Substitutions in a minibinder against a glycosyltransferase 2-like protein

The target is a glycosyltransferase 2-like domain-containing protein from Acidobacteriota: MPKISAIVHTRNDAPRLGRLLETLRPCDQVLIIDDSTDDSVQKVAHEYGAALRKCISGVTPGAYAMDAIHEWILCVLPNESLSEGLEASLFSWKEGEPKREDLFAMTIREEKEGQWSELSSEVRLINRRCVNWTGMMPPNLEGAFVLPGHLLRFDHP

The starting design is a minibinder of 65 residues: DPPLEKFKELIKNFEGIDKEEFERLHEYLVENNPEDRFLFGKLRKAFKKGDEYYFNLFAEQIIAL

The two are predicted to dock like this:
């Protein structure tokens, strides 16, 4: 059964993290890359059992994927959360047959002032042994297999 | 490892778990098992919420360690 490390780049986002972390039940590790000015993110990480790395000047954001325990990397933002449908899809994905793809996309739904809109899909689940990237997110790839369910993005905590 | 095996026995039945013993063993295991701390964290969150479905799901994973 494949295991997943979620990577979350954060800067002073402690009020947002709980909502995200509550929806990462399919994940086996959470690794928070912290560029905050205080220890508030560290306290949230401890509460949820997330691993934490301090952001180091000069290290490209994508390099932190090598600090994760597990081969499959889920890239998420502090203002996001997994819908129940996406959580179920990830549980099913872990139980399914060996993966032929090296990356998977997820459909984003954005909330603004109580209104939802569907955005295009984004690559968010990546086998770190097969794909390299330098930014906080892998490059967008047209035609990537899209997992069912939605990754929810919020304007505010 | 005796604390882990004791914890595995404790979490087999969601009902009747001694809260004080759970918190003590959980704290020890989180500090001494950094690679599994998120799993232990999810279990504790489910325990505090009274979410038996997710508690049992995560307990099964811990018992398999």

The site on the target is assembled from loops, strands and helices. Leu24, Cys27, Asp28, Gln29, Val30 and Gly49 form a patch, and around it lie the charged residues Glu22, Arg25 and Glu47 and the more hydrophobic Tyr48, Ile69 and Phe91. The binder lays its third helix across this surface, with further contacts from the preceding loop and from its fourth helix.

All the structures here are models, and every effect on binding is computed rather than measured. Each trial alters the parent, meaning the best design so far, and is judged against it. Substitutions are always in the binder.

The first trial is F38W. The binder's Phe38, in helix 3, rests against target Leu24, Cys27, Asp28, Gln29, Val30 and Gly49, and its backbone makes a hydrogen bond with that of Gly49. The F38W variant is predicted to bind far less avidly than the parent. It has no reliable bound arrangement, so there are no new contacts to read. My inference is that the indole is too bulky for a space that accommodates a phenyl ring, and that making room would disturb the close approach of the two backbones.

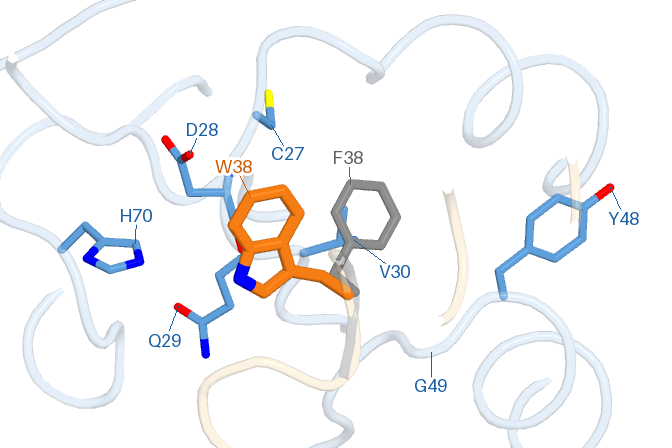
F38W overlaid on the parent's pose near target Cys27, Asp28, Gln29, Val30 and Gly49, with the old side chain in gray, the new one in orange and the target residues in blue. Only one of the repeated predictions is pictured each time, with dashes for its possible hydrogen bonds; the discussion ignores those that don't recur across predictions.

The next trial is F38L+F58A. It changes the same ring together with Phe58 in binder helix 4, which lies against target Arg25. This pair worsens predicted binding greatly, and the binder can no longer be placed with any certainty. Leucine is hydrophobic but lacks the flat face of phenylalanine, while alanine leaves almost nothing to cover an arginine. Either loss could be responsible, and the trial does not separate them.

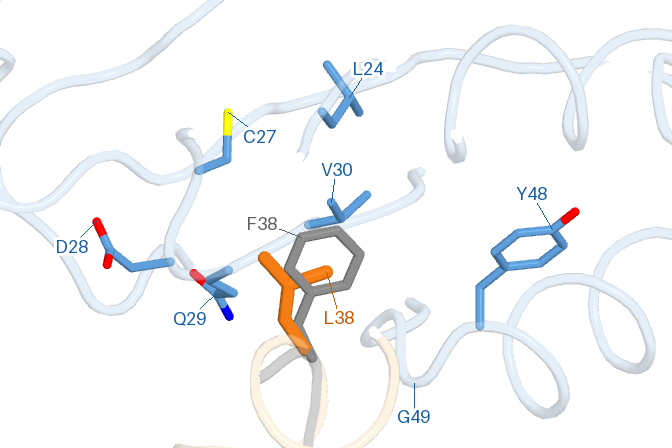
F38L superimposed on the parent's pose, with target Leu24, Cys27, Val30, Tyr48 and Gly49 among its neighbours.

E35R moves to the loop before helix 3, where the binder's Glu35 touches target Ile69. The computed effect is strongly unfavorable for binding, and no dependable complex emerges. Glu35 has no salt bridge to the target to lose, so its contacts offer little explanation. The extra length of arginine or the reversal of charge may be hard to accommodate in this loop.

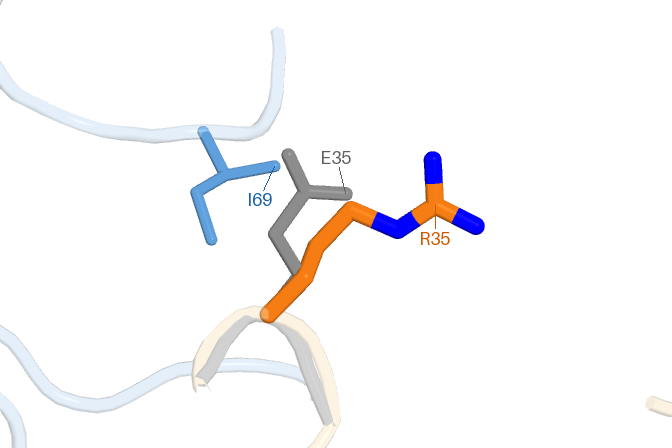
E35R beside target Ile69, laid onto the parent's pose.

F38A cuts the binder's Phe38 back to a methyl group, removing the ring that lies among target Leu24, Val30, Gly49 and their neighbours. The predicted consequence is greatly weakened binding, with no settled position on the target. Alanine suits a helix and could in principle keep the backbone hydrogen bond, which suggests that the packing of the ring itself is needed.

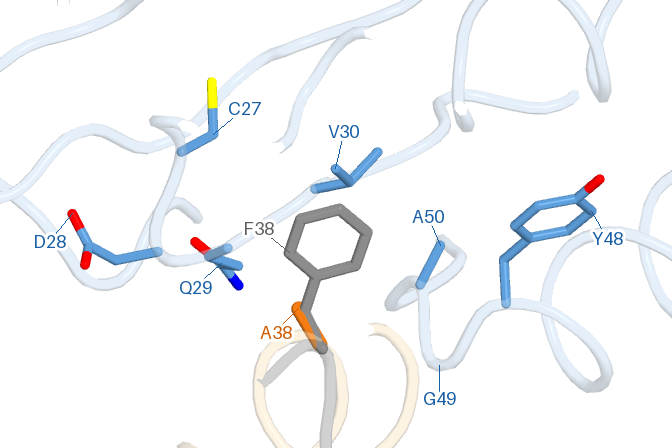
F38A placed on the parent's pose, facing target Cys27, Asp28, Gln29, Val30 and Gly49.

R37S+K49R changes two well separated positions in helix 3. The binder's Arg37 lies against target Gly49, and its Lys49 forms a salt bridge with target Glu22. The variant is expected to bind far less avidly than the parent, and its contacts are too uncertain to describe. Serine offers less surface for packing, and arginine presents its charge in a different geometry from lysine, but this result alone cannot assign the loss to either.

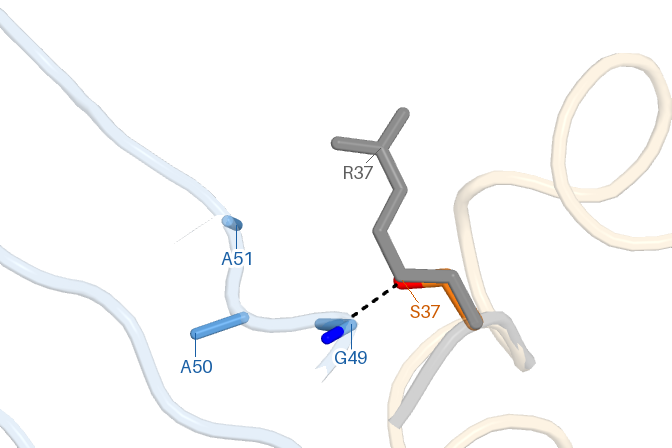
R37S with target Gly49, Ala50 and Ala51.

R37N replaces only Arg37, the binder residue against target Gly49, with a short neutral amide. This leaves predicted binding about where it was, and the starting design remains the parent. Asn37 still meets Gly49, so that contact appears to need neither the positive charge nor the full length of arginine.

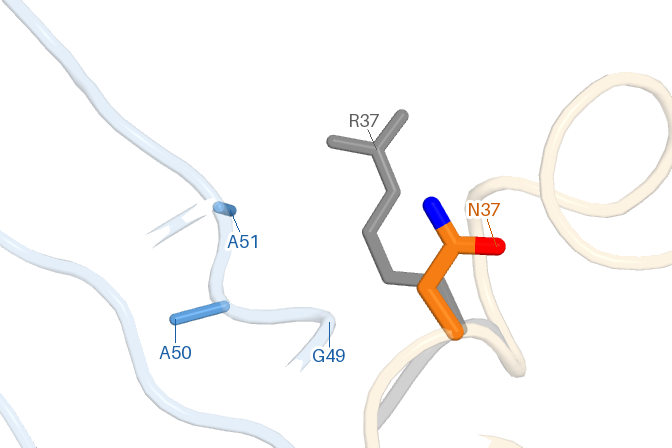
R37N next to target Gly49, Ala50 and Ala51.

In N32R+E35D, the first substitution falls in binder helix 2, where Asn32 has no persistent contact with the target. The second shortens Glu35, the loop residue on target Ile69. The modelled effect is favorable for binding, and both substitutions pass into the new parent. Arg32 makes no lasting contact either, and Asp35 still touches Ile69, so the contacts do not explain the gain. Aspartate might steady the loop, or arginine might suit the helix better than asparagine, but neither can be credited separately.

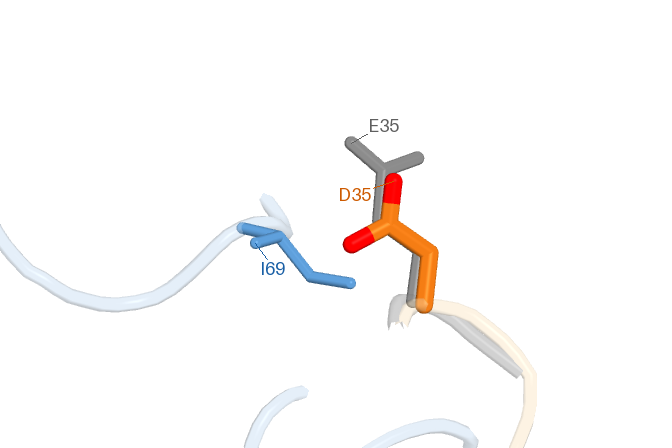
E35D alongside target Ile69.

N13D puts a negative charge in a binder loop where Asn13 does not engage the target. The predicted consequence is preserved binding, and the substitution is not kept. Asp13 also stays clear of the target, and a change between similar shapes away from the interface presumably has little to act on.

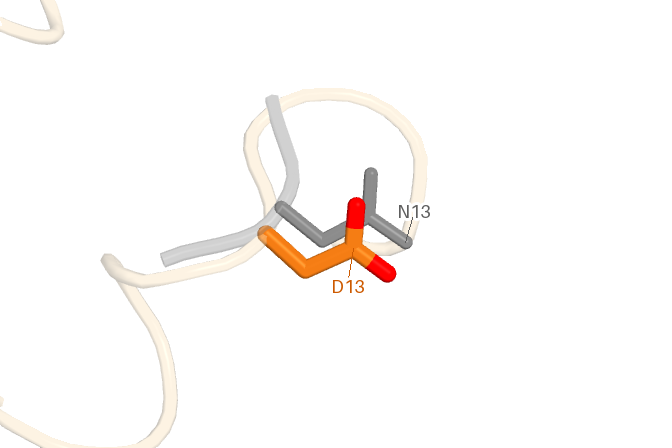
N13D, with no target residue near enough to be drawn.

K49R now comes alone, altering the helix 3 lysine that pairs with target Glu22. The variant is predicted to bind far less avidly than the parent and yields no trustworthy complex. Keeping the charge is evidently not enough. Perhaps the broad guanidinium group fits poorly here, close to the target's own Arg25, although there are no contacts to confirm this. K49R could therefore account for the earlier loss with R37S+K49R, leaving the effect of serine unknown.

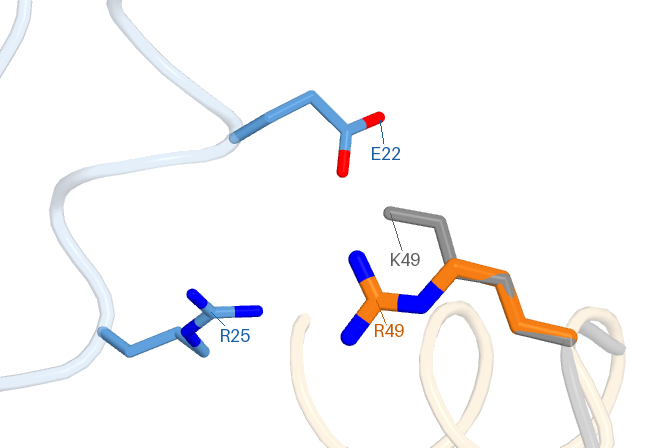
K49R overlaid on the parent's pose near target Glu22 and Arg25.

D35I+F38Y puts a branched hydrophobic residue at the loop position touching target Ile69, and adds a hydroxyl to the ring that sits among target Leu24, Val30 and Gly49. Together they sharply worsen computed binding, and the binder's placement becomes uncertain. The hydroxyl may lack room or a hydrogen-bonding partner, or the loop may need its acidic residue. Both explanations remain open.

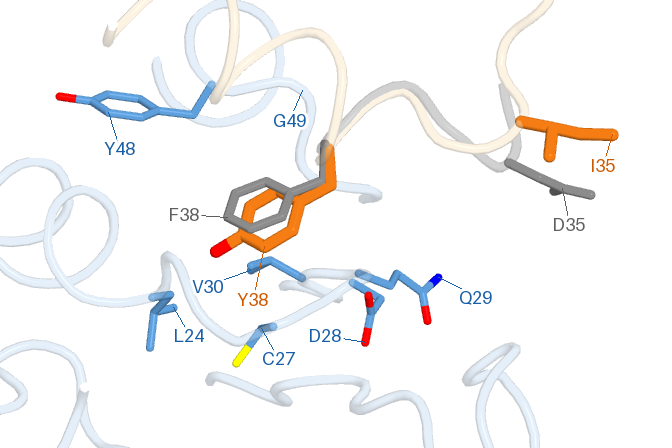
F38Y and D35I on the parent's pose, with target Leu24, Cys27, Asp28, Gln29, Val30, Tyr48 and Gly49.

R37Q returns to the binder arginine lying against target Gly49, this time with an amide one methylene longer than asparagine. The predicted effect is favorable for binding, and Gln37 joins Arg32 and Asp35 in the parent. It still rests on Gly49, so no new partner explains the improvement. Since asparagine also removes the charge and brings no gain, I suspect that glutamine's reach or its greater helix propensity matters.

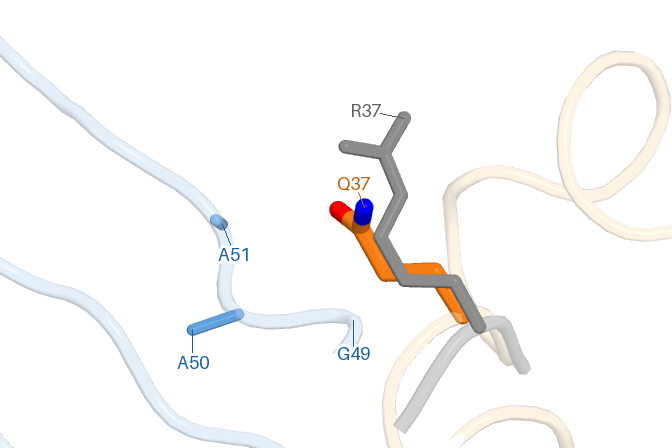
R37Q against target Gly49, Ala50 and Ala51.

Y54L lies in binder helix 4, where Tyr54 contacts target Arg25 and Phe91. The computed consequence is much weaker binding, without a well-defined bound position. A tyrosine ring can lie against both a guanidinium group and another aromatic ring, and the shorter, aliphatic leucine probably cannot serve both partners.

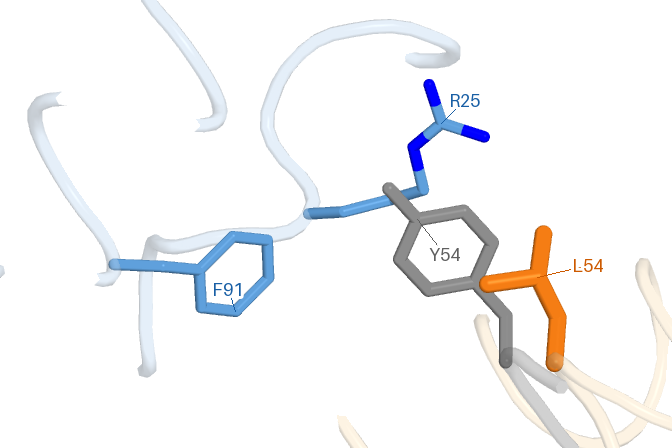
Y54L with target Arg25 and Phe91.

F38Q offers a flexible polar side chain in place of the binder ring on the patch around target Leu24, Val30 and Gly49. The variant is expected to bind far less avidly than the parent, and no convincing interface is modelled. An amide is costly to remove from water and is unlikely to reproduce the ring's packing. Taken with tryptophan and alanine, this points to a site that selects for both the size and the nonpolar character of phenylalanine.

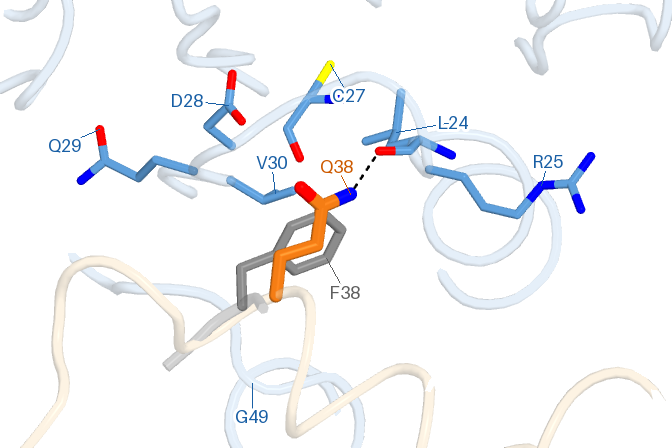
F38Q among target Leu24, Arg25, Cys27, Asp28, Gln29, Val30 and Gly49.

K45L exchanges a charged residue in helix 3 for a hydrophobic one. The binder's Lys45 lies along target Glu47 and Tyr48 and forms a salt bridge with Glu47. The substitution greatly improves predicted binding and is carried forward. Leu45 now sits against target Glu22 and Tyr48. Elsewhere, binder Lys48 takes up a salt bridge with Glu47, and binder Gln37 gains contact with target Ala51. Leucine probably makes a better nonpolar partner for the tyrosine ring, while a lysine one turn along the helix satisfies the acid, so the gain may reflect a better seating of the whole helix.

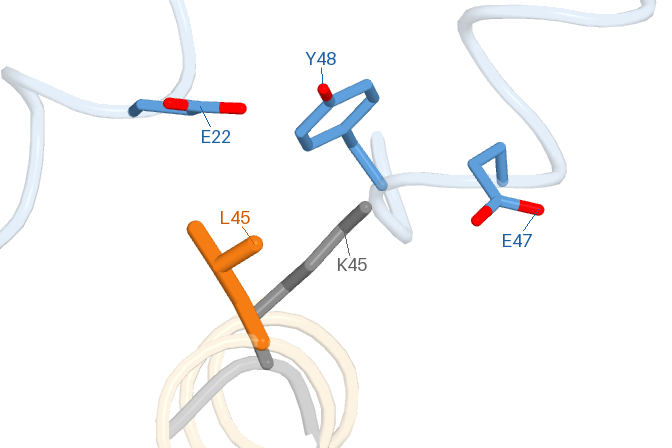
K45L with target Glu22, Glu47 and Tyr48.

K49Q removes the charge from the binder lysine that bridges to target Glu22. The modelled effect is roughly neutral for binding, and the parent keeps its lysine. Gln49 only grazes target Glu22 and Arg25, so the salt bridge seems dispensable, at least with Leu45 present. The earlier penalty for arginine then looks more like a problem that arginine introduces than the loss of something lysine provides.

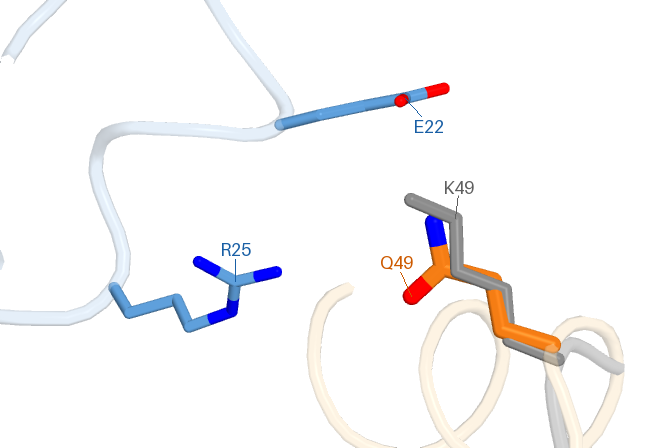
K49Q near target Glu22 and Arg25.

L45N replaces the binder leucine resting on target Glu22 and Tyr48 with a polar residue of similar shape. The predicted consequence is weakened binding, so leucine stays. Asn45 makes only glancing contact with those same target residues. Leucine thus outperforms both lysine and asparagine, consistent with a position that rewards nonpolar packing, though asparagine's low helix propensity may contribute.

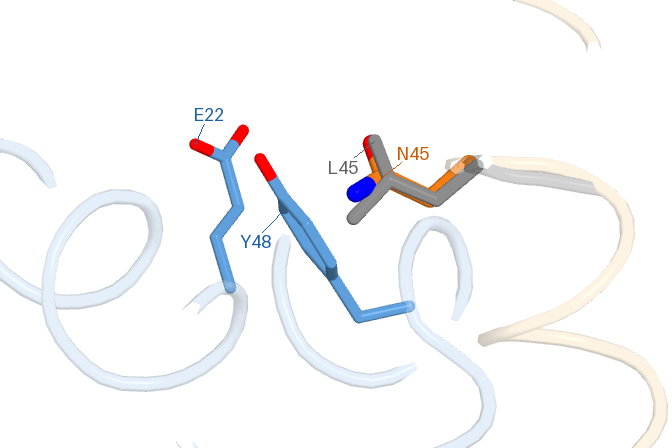
L45N beside target Glu22 and Tyr48.

The best design overall carries N32R+E35D+R37Q+K45L. Its interface is modelled with confidence, and it is predicted to bind far better than the starting design.

Its sequence is: DPPLEKFKELIKNFEGIDKEEFERLHEYLVERNPDDQFLFGKLRLAFKKGDEYYFNLFAEQIIAL

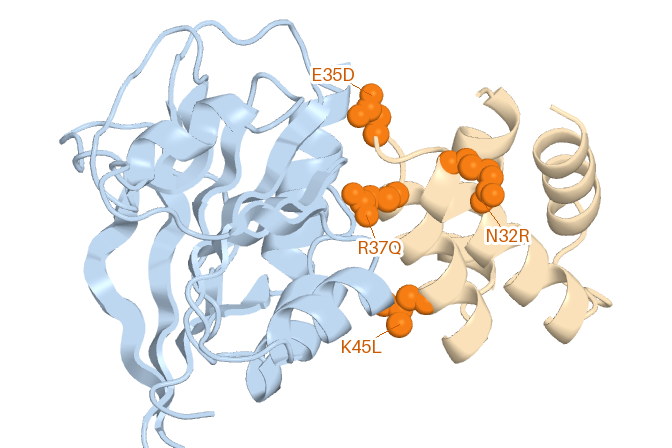
The whole final complex, with the target in pale blue, the binder in pale orange and the side chains that differ from the start as orange spheres.

For this target, the predictions favor a helix that sets Phe38 into the patch formed by target Leu24, Cys27 through Val30, and Gly49, with a backbone hydrogen bond to Gly49. Along that helix they favor glutamine at binder position 37, against target Gly49 and Ala51, and especially leucine at 45, against target Glu22 and Tyr48. In helix 4 they favor the aromatic Tyr54 on target Arg25 and Phe91. An acidic residue suits loop position 35 beside target Ile69, although the advantage of aspartate is seen only together with Arg32.

Other contacts surround these in the final model, but their individual worth is untested. Binder Lys42 hydrogen bonds to the backbone of target Arg25 and Cys27, and binder Arg44 and Lys48 pair with target Glu47. Binder Leu57 and Phe58 cover target Phe91 and Arg25, respectively.

The predictions argue against a larger, much smaller or polar residue at binder position 38, leucine at 54, lysine or asparagine at 45, and arginine at 35 or 49, even though 49 accepts either lysine or glutamine. Overall, they favor closely fitted aromatic and nonpolar side chains above preserving the starting salt bridges.